# Nanobody design against a single-stranded DNA-binding protein

The target was the single-stranded DNA-binding protein of Negativicoccus succinicivorans. The site spanned several strands and adjoining helices and loops, mixing hydrophobic and charged side chains.

Target sequence: MNEVTLVGAIDGEIKAFQGERSTKASFRLVTSRTFNGKEFSDRHNIVLWGDKAQAAADHLTAGDVVMVKGRIGTRKYTKKDGTDAYITEITAYGIYKEVVGTNTNRDEVKVKASGLLKVNDEDIPF

Starting nanobody: EVQLQASGGGLVQAGGSLRLSCAASGSSIMEYTMAWYRQSPGKERELVAKSALGRTSYADSVKGRFTISNDAAKNTVDLQMNSLKPEDTAVYYCNAKPLLLLSDRPPKYDVWGQGTQVTVSS

Computed backbone of the complex, before any changes:
């Protein structure tokens, strides 16, 4: 079993990439906890693919509070200088946001493709 | 589909307390904005409190007296009502409004529980 549920706030911009094979979106999610009166934060790399990636680009922004459902994985990739690196990501299959004066129809959540940054998969591995 | 069952109503003296409970089945409450509404005779149904994703809000008339709380493990949403006043007399309703889902999901559908009567005597 590999299941992750996180509730937190989006930190920074949502990055969107149009690859030859698929659309990808990524963002950081910050979760907080309190221990002995001190607040601690954890940052999580969230990745979405396909129609979900386009929906995220259209309907999410920095500071939004969301619930993410997905799986966690760590992958190796080769940097441009030829060295190996590792990244831990949560691949989301569901993102939930409170609706406040926005469309809630599933068909109306579909992503506007305009403004997506087009990159090759090799340039910015997330 | 989510189903809601509200309970905990009753008769109480002014200044007293009651705790309402909304039990959910069929879906996790974490996928919804959970809310309590109330309706007095001759008045429109009004929002009392709501909770979504760890954030809560209250009608001005109940701030500081009422507390909404979610229990995801029990799949319940409670309304703790303190310092009750005769004007709090109403039928109280639990409500679930779907959160926005950025993936496959059935069509959005709001759900209402059956009402539970709260009566505050002076």
């Amino acid at each position: 079993m590999n299941e992750v549920t996180l509730v937190g706030a989006i930190d920074g911009e949502i990055k969107a990439f149009q690859g030859e094979r698929s659309t990808k979106a990524s963002f950081r999610l910050v979760t907080s906890r309190t221990f002995n009166g001190k607040e601690f934060s954890d940052r999580h790399n969230i990745v979405l693919w396909g129609d979900k990636a386009q929906a995220a680009a259209d309907h999410l922004t920095a500071g939004d509070v969301v619930m993410v459902k997905g799986r966690i994985g760590t992958r190796k990739y080769t940097k441009k200088d030829g060295t190996d690196a590792y990244i831990t990501e949560i691949t989301a299959y569901g993102i939930y946001k409170e609706v406040v004066g926005t469309n809630t129809n599933r068909d109306e959540v579909k992503v506007k493709a305009s403004g997506l940054l087009k990159v090759n998969d090799e340039d910015i591995p997330f | 589909e989510v189903q809601l069952q509200a309970s905990g109503g009753g008769l109480v003296q002014a200044g007293g307390s009651l705790r309402l409970s909304c039990a959910a089945s069929g879906s996790s409450i974490m996928e919804y904005t959970m809310a309590w509404y109330r309706q007095s005779p001759g008045k429109e149904r009004e929002l009392v409190a709501k909770s979504a994703l760890g954030r809560t809000s209250y009608a001005d008339s109940v701030k500081g007296r009422f507390t909404i709380s979610n229990d995801a493990a029990k799949n319940t949403v409670d309304l703790q009502m303190n310092s009750l006043k005769p004007e709090d007399t109403a039928v109280y309703y639990c409500n679930a409004k779907p959160l926005l889902l950025l993936s496959d999901r059935p069509p959005k559908y709001d759900v209402w529980g059956q009402g539970t009567q709260v009566t505050v005597s002076s």

Residues are numbered sequentially along each chain, without an antibody scheme. All structures and outcomes were model predictions, and experiments might disagree.

Initially, the binder's CDR1 met target M67, K69 and Y96, while CDR2 covered V65 and paired K50 and R55 with target E98. CDR3 ran along target I95 to K97, making backbone hydrogen bonds. Each round substituted binder residues in the working design, the best so far.

## Round 1: L99->I/L100->F/S103->T

This variant was predicted to perform far worse than the starting design. Binder L99 had rested against target Y96, K97 and E98, L100 had bonded to K97's backbone, and S103 had touched K52. No reliable pose emerged, leaving the cause unresolved.

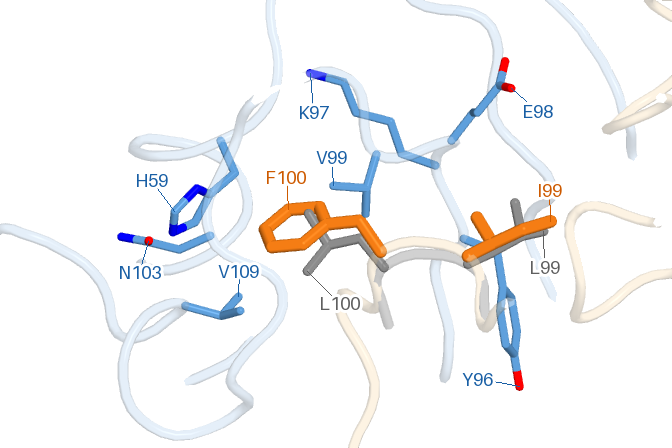
L99->I/L100->F laid onto the earlier pose near target Y96, K97 and E98, with old side chains gray, new ones orange and target residues blue. Only one of the repeated predictions is pictured each time, with dashes for its possible hydrogen bonds; some don't hold up in repeat predictions, and the text doesn't count them.

## Round 2: L99->Q/L100->N/K108->Q

These substitutions were expected to lower affinity sharply. The variant could not be placed with confidence. Binder K108 had made no stable contact, so replacing the hydrophobic leucines with polar amides was the likelier cause.

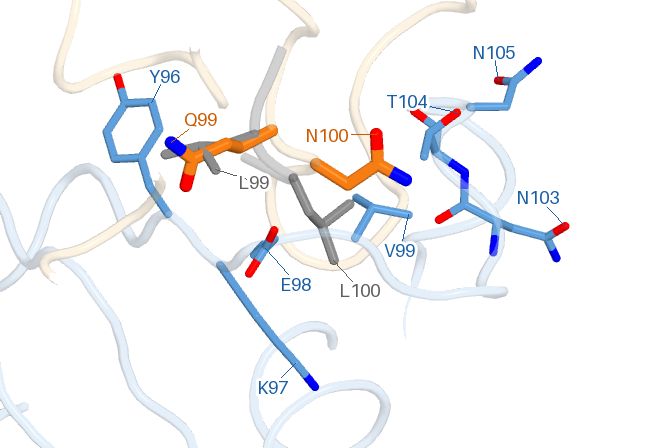
L99->Q/L100->N laid onto the earlier pose near target Y96, K97 and E98.

## Round 3: A52->Y/R105->W

This variant was modelled as engaging the target less strongly. Binder A52 had sat against target E98, and R105 had grazed Y96. Either bulky ring might have crowded the interface, but the pose was too uncertain to tell.

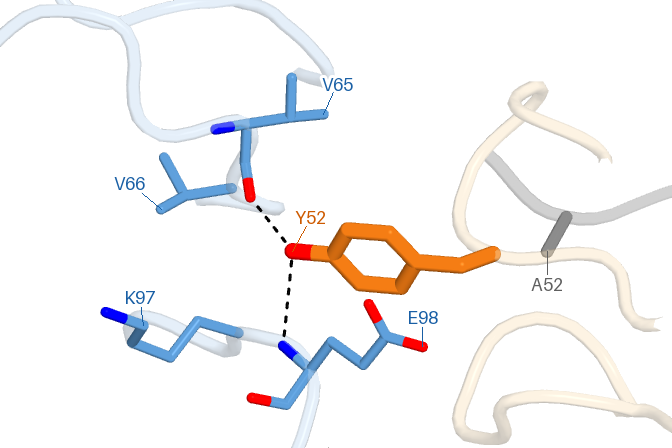
A52->Y near target V65, V66, K97 and E98.

## Round 4: E31->M/D110->N

This pair was a predicted upgrade and became the working design. Binder position 31 traded its salt bridge with target K69 for nonpolar contact with M67 and K69, keeping Y96. The pose shifted, bringing binder K97 and P107 against target V99. Position 110 had no stable contact either way, though its contribution could not be excluded.

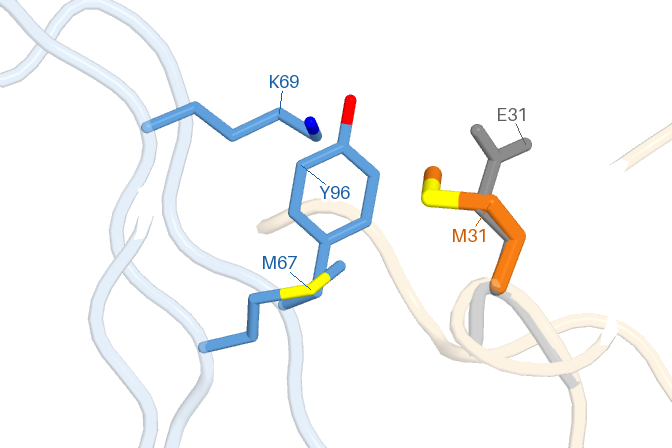
E31->M by target M67, K69 and Y96, with the old binder laid onto the new pose.

## Round 5: T33->I

The variant performed far worse than the working design in the prediction. Binder T33 had only brushed target E98, yet isoleucine left no dependable pose. A larger side chain lacking the hydroxyl may have fitted poorly beside that charge.

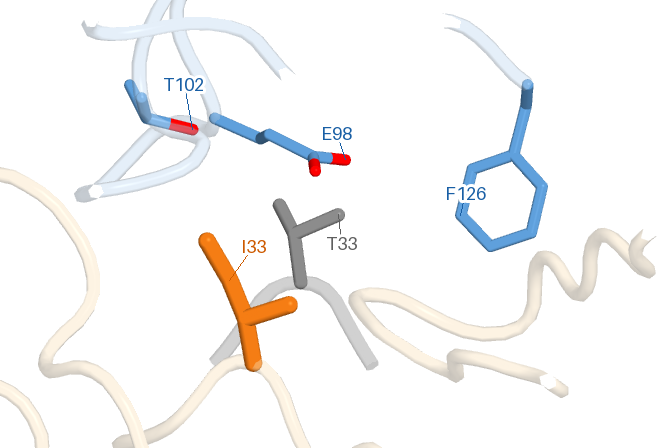
T33->I near target E98, T102 and F126.

## Round 6: S103->M/N110->D

These substitutions were expected to raise affinity and were carried forward. Binder S103 had skimmed target A55, whereas methionine lay against D51, K52 and A55, plausibly burying more of the helix. The restored D110 grazed target V119, and binder L102 gained H59 as the pose moved.

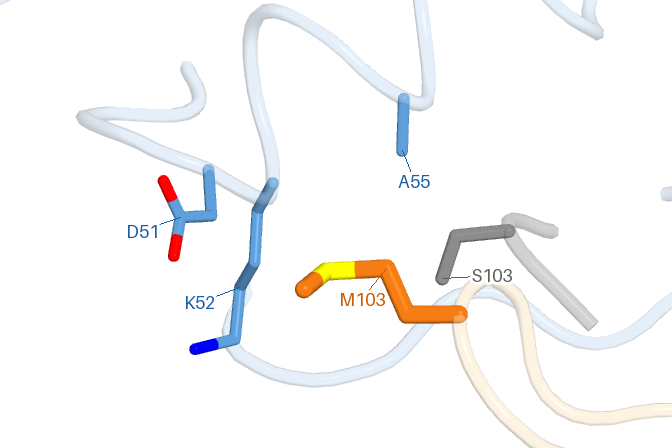
S103->M beside target D51, K52 and A55.

## Round 7: A52->D/R55->P

Predicted engagement was much weaker than for the working design. No credible pose remained. The substitutions put an acid where binder A52 had touched target E98 and removed R55, which had paired with E98 and covered V65. Charge repulsion and proline's rigidity were both possible causes.

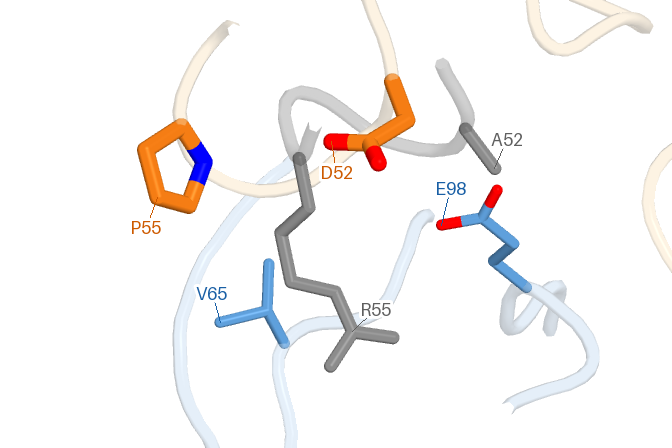
A52->D/R55->P near target V65 and E98.

## Round 8: M31->F/K97->L/L101->N

This set was a computed upgrade and became the working design. Binder F31 kept methionine's partners, target M67, K69 and Y96, while L97 only brushed V99. N101 gave up leucine's contact with target G94 but added a hydrogen bond to Y96. In the shifted pose, binder M30 gained M67 and M103 gained G94, while L53 lost V7 and L102 lost A55 and I95. No single substitution could be credited.

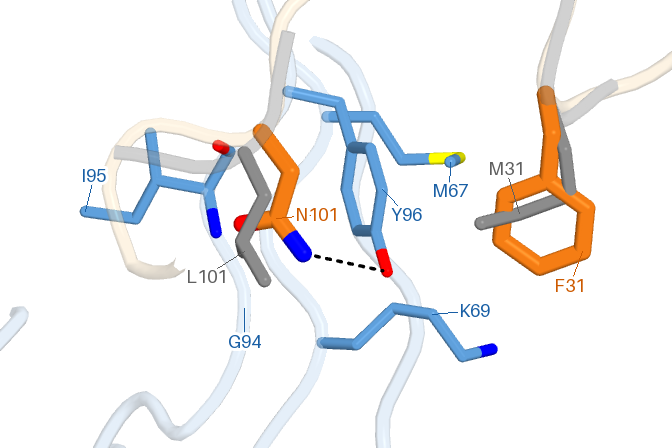
M31->F/L101->N with target M67, K69, G94, I95 and Y96.

## Round 9: F31->A/L97->Y

The variant was predicted to perform worse than the working design. Binder A31 hardly reached target M67 and lost K69 and Y96. Y97 made fuller contact with target V99, and binder L53 and L102 regained V7 and I95, apparently too little to replace the phenyl ring.

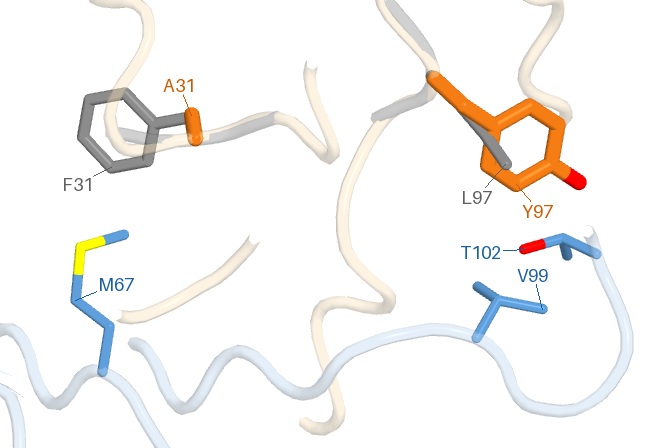
F31->A/L97->Y near target M67 and V99, with the old binder laid onto the new pose.

## Round 10: L53->V/L100->M

These substitutions were expected to lower affinity. The shorter binder V53 kept target V65 but lost V66 and K97. M100 preserved the backbone bond to target K97 and added contact with K97 and V111, so the loss at 53 seemed the likelier cause.

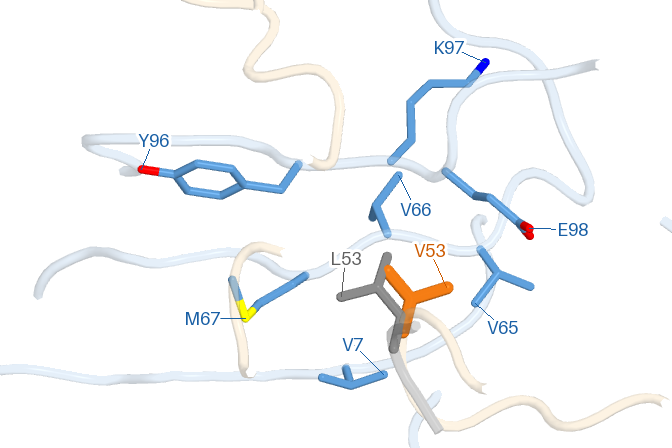
L53->V near target V65, V66 and K97.

## Round 11: F31->E/N101->L

This variant was modelled as engaging about as strongly as the working design, which was retained. Both positions reverted: binder E31 traded nonpolar contacts for the salt bridge with target K69, and L101 exchanged the Y96 hydrogen bond for contact with G94 and Y96. The two arrangements appeared comparable overall.

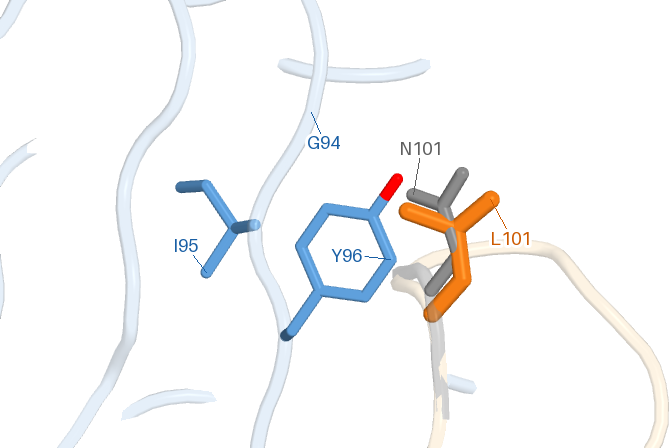
N101->L beside target G94, I95 and Y96.

## Round 12: A52->V/R55->K/P98->I

This set was neutral for predicted binding and was not adopted. Binder V52 still met target E98, K55 still met V65, and I98 grazed V99 as proline had. Elsewhere, binder L99 lost E98, while L97 gained V99 and M103 gained I95, possibly balancing out.

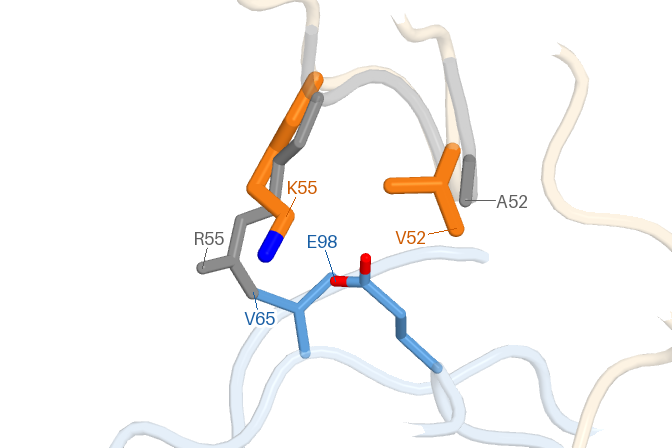
A52->V/R55->K near target V65 and E98.

## Round 13: M103->G

This variant performed better in the prediction and became the working design. Binder M103 had by then contacted target L48, K52, Y93 and G94, whereas glycine merely brushed A55. Its neighbours gained: N101 hydrogen-bonded to the backbone of target I95, and L102 settled against I95 and made a backbone hydrogen bond to K52. Glycine's flexibility may have let the loop seat better, outweighing methionine's contacts.

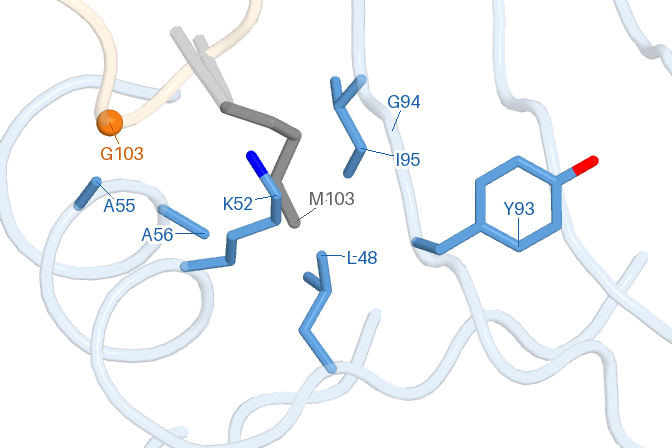
M103->G near target L48, K52, A55, Y93 and G94.

## Round 14: R55->P/Y58->T/N101->Y

These substitutions were expected to lower affinity. Binder P55 lost target V65 and the E98 salt bridge, while position 58 stayed clear of the target. Y101 lay against target G94 and Y96 and bonded to Y93's backbone, but forfeited asparagine's hydrogen bonds to K52, I95 and Y96. Either loss could have mattered.

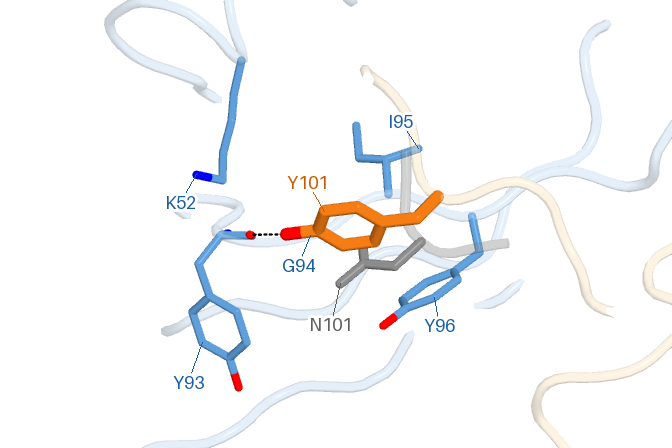
N101->Y among target K52, Y93, G94, I95 and Y96.

## Round 15: L53->Y/G103->Q/Y109->R

Predicted engagement was far weaker than for the working design. Binder Y53 exchanged target V66 and K97 for V7, M67 and E98, adding hydrogen bonds to the backbone of V65 and E98. Q103 reached target K52 and Y93, and position 109 stayed out of contact. However, the N101 bond to I95 and the L102 bond to K52 disappeared, suggesting that the larger side chains displaced CDR3.

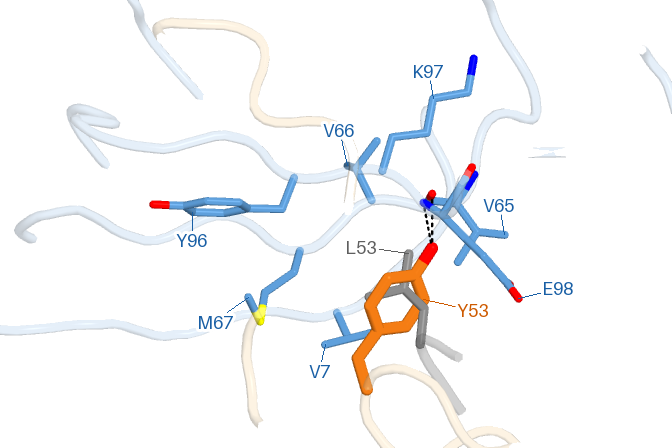
L53->Y near target V7, V65, M67 and E98.

## Round 16: K108->A

This substitution was neutral for predicted binding and was not kept. The pose shifted, but neither side chain at binder position 108 made lasting contact with the target.

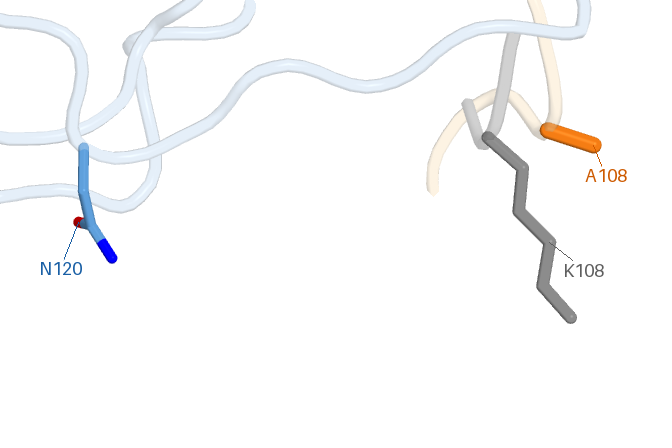
K108->A with target N120.

## The resulting design

The best design came from round 13 and carried E31->F/K97->L/L101->N/S103->G relative to the start. Its predicted binding was far better than the starting design's, with a confidently modelled interface.

Final nanobody: EVQLQASGGGLVQAGGSLRLSCAASGSSIMFYTMAWYRQSPGKERELVAKSALGRTSYADSVKGRFTISNDAAKNTVDLQMNSLKPEDTAVYYCNALPLLNLGDRPPKYDVWGQGTQVTVSS

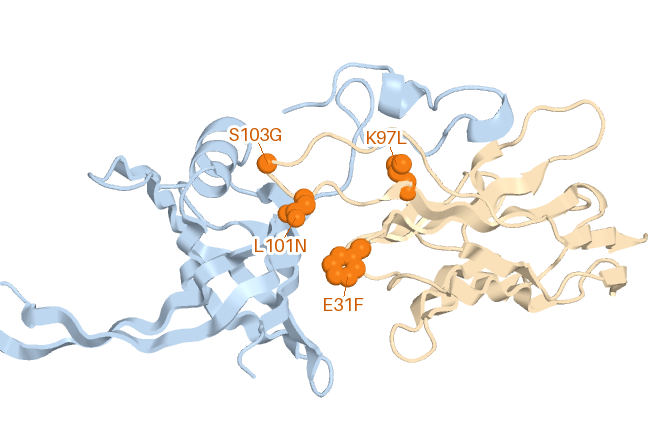
The final complex, with the target pale blue, the binder pale orange and side chains differing from the start as orange spheres.

## What the target wants from a binder

The predictions favored a CDR3 seated along target I95 to K97, with binder L100 and L102 supplying backbone hydrogen bonds. Leucine suited 99, against Y96 to E98, and 102, against A55, A56, L60 and I95. Glycine at 103 was the one gain isolated by a single substitution, and it accompanied a polar N101 bonded to K52, I95 and Y96.

At binder 31, the models favored a sizeable hydrophobic residue over target M67, K69 and Y96, with glutamate a plausible alternative. In CDR2 they favored leucine at 53, a small uncharged residue at 52, and positive charges at 50 and 55 near target E98.

Isoleucine at 33 was disfavored on its own. Alanine at 31, aspartate or tyrosine at 52, valine or tyrosine at 53, proline at 55 and replacements of L99 all appeared only in poorer combinations, making them reasonable but less certain things to avoid.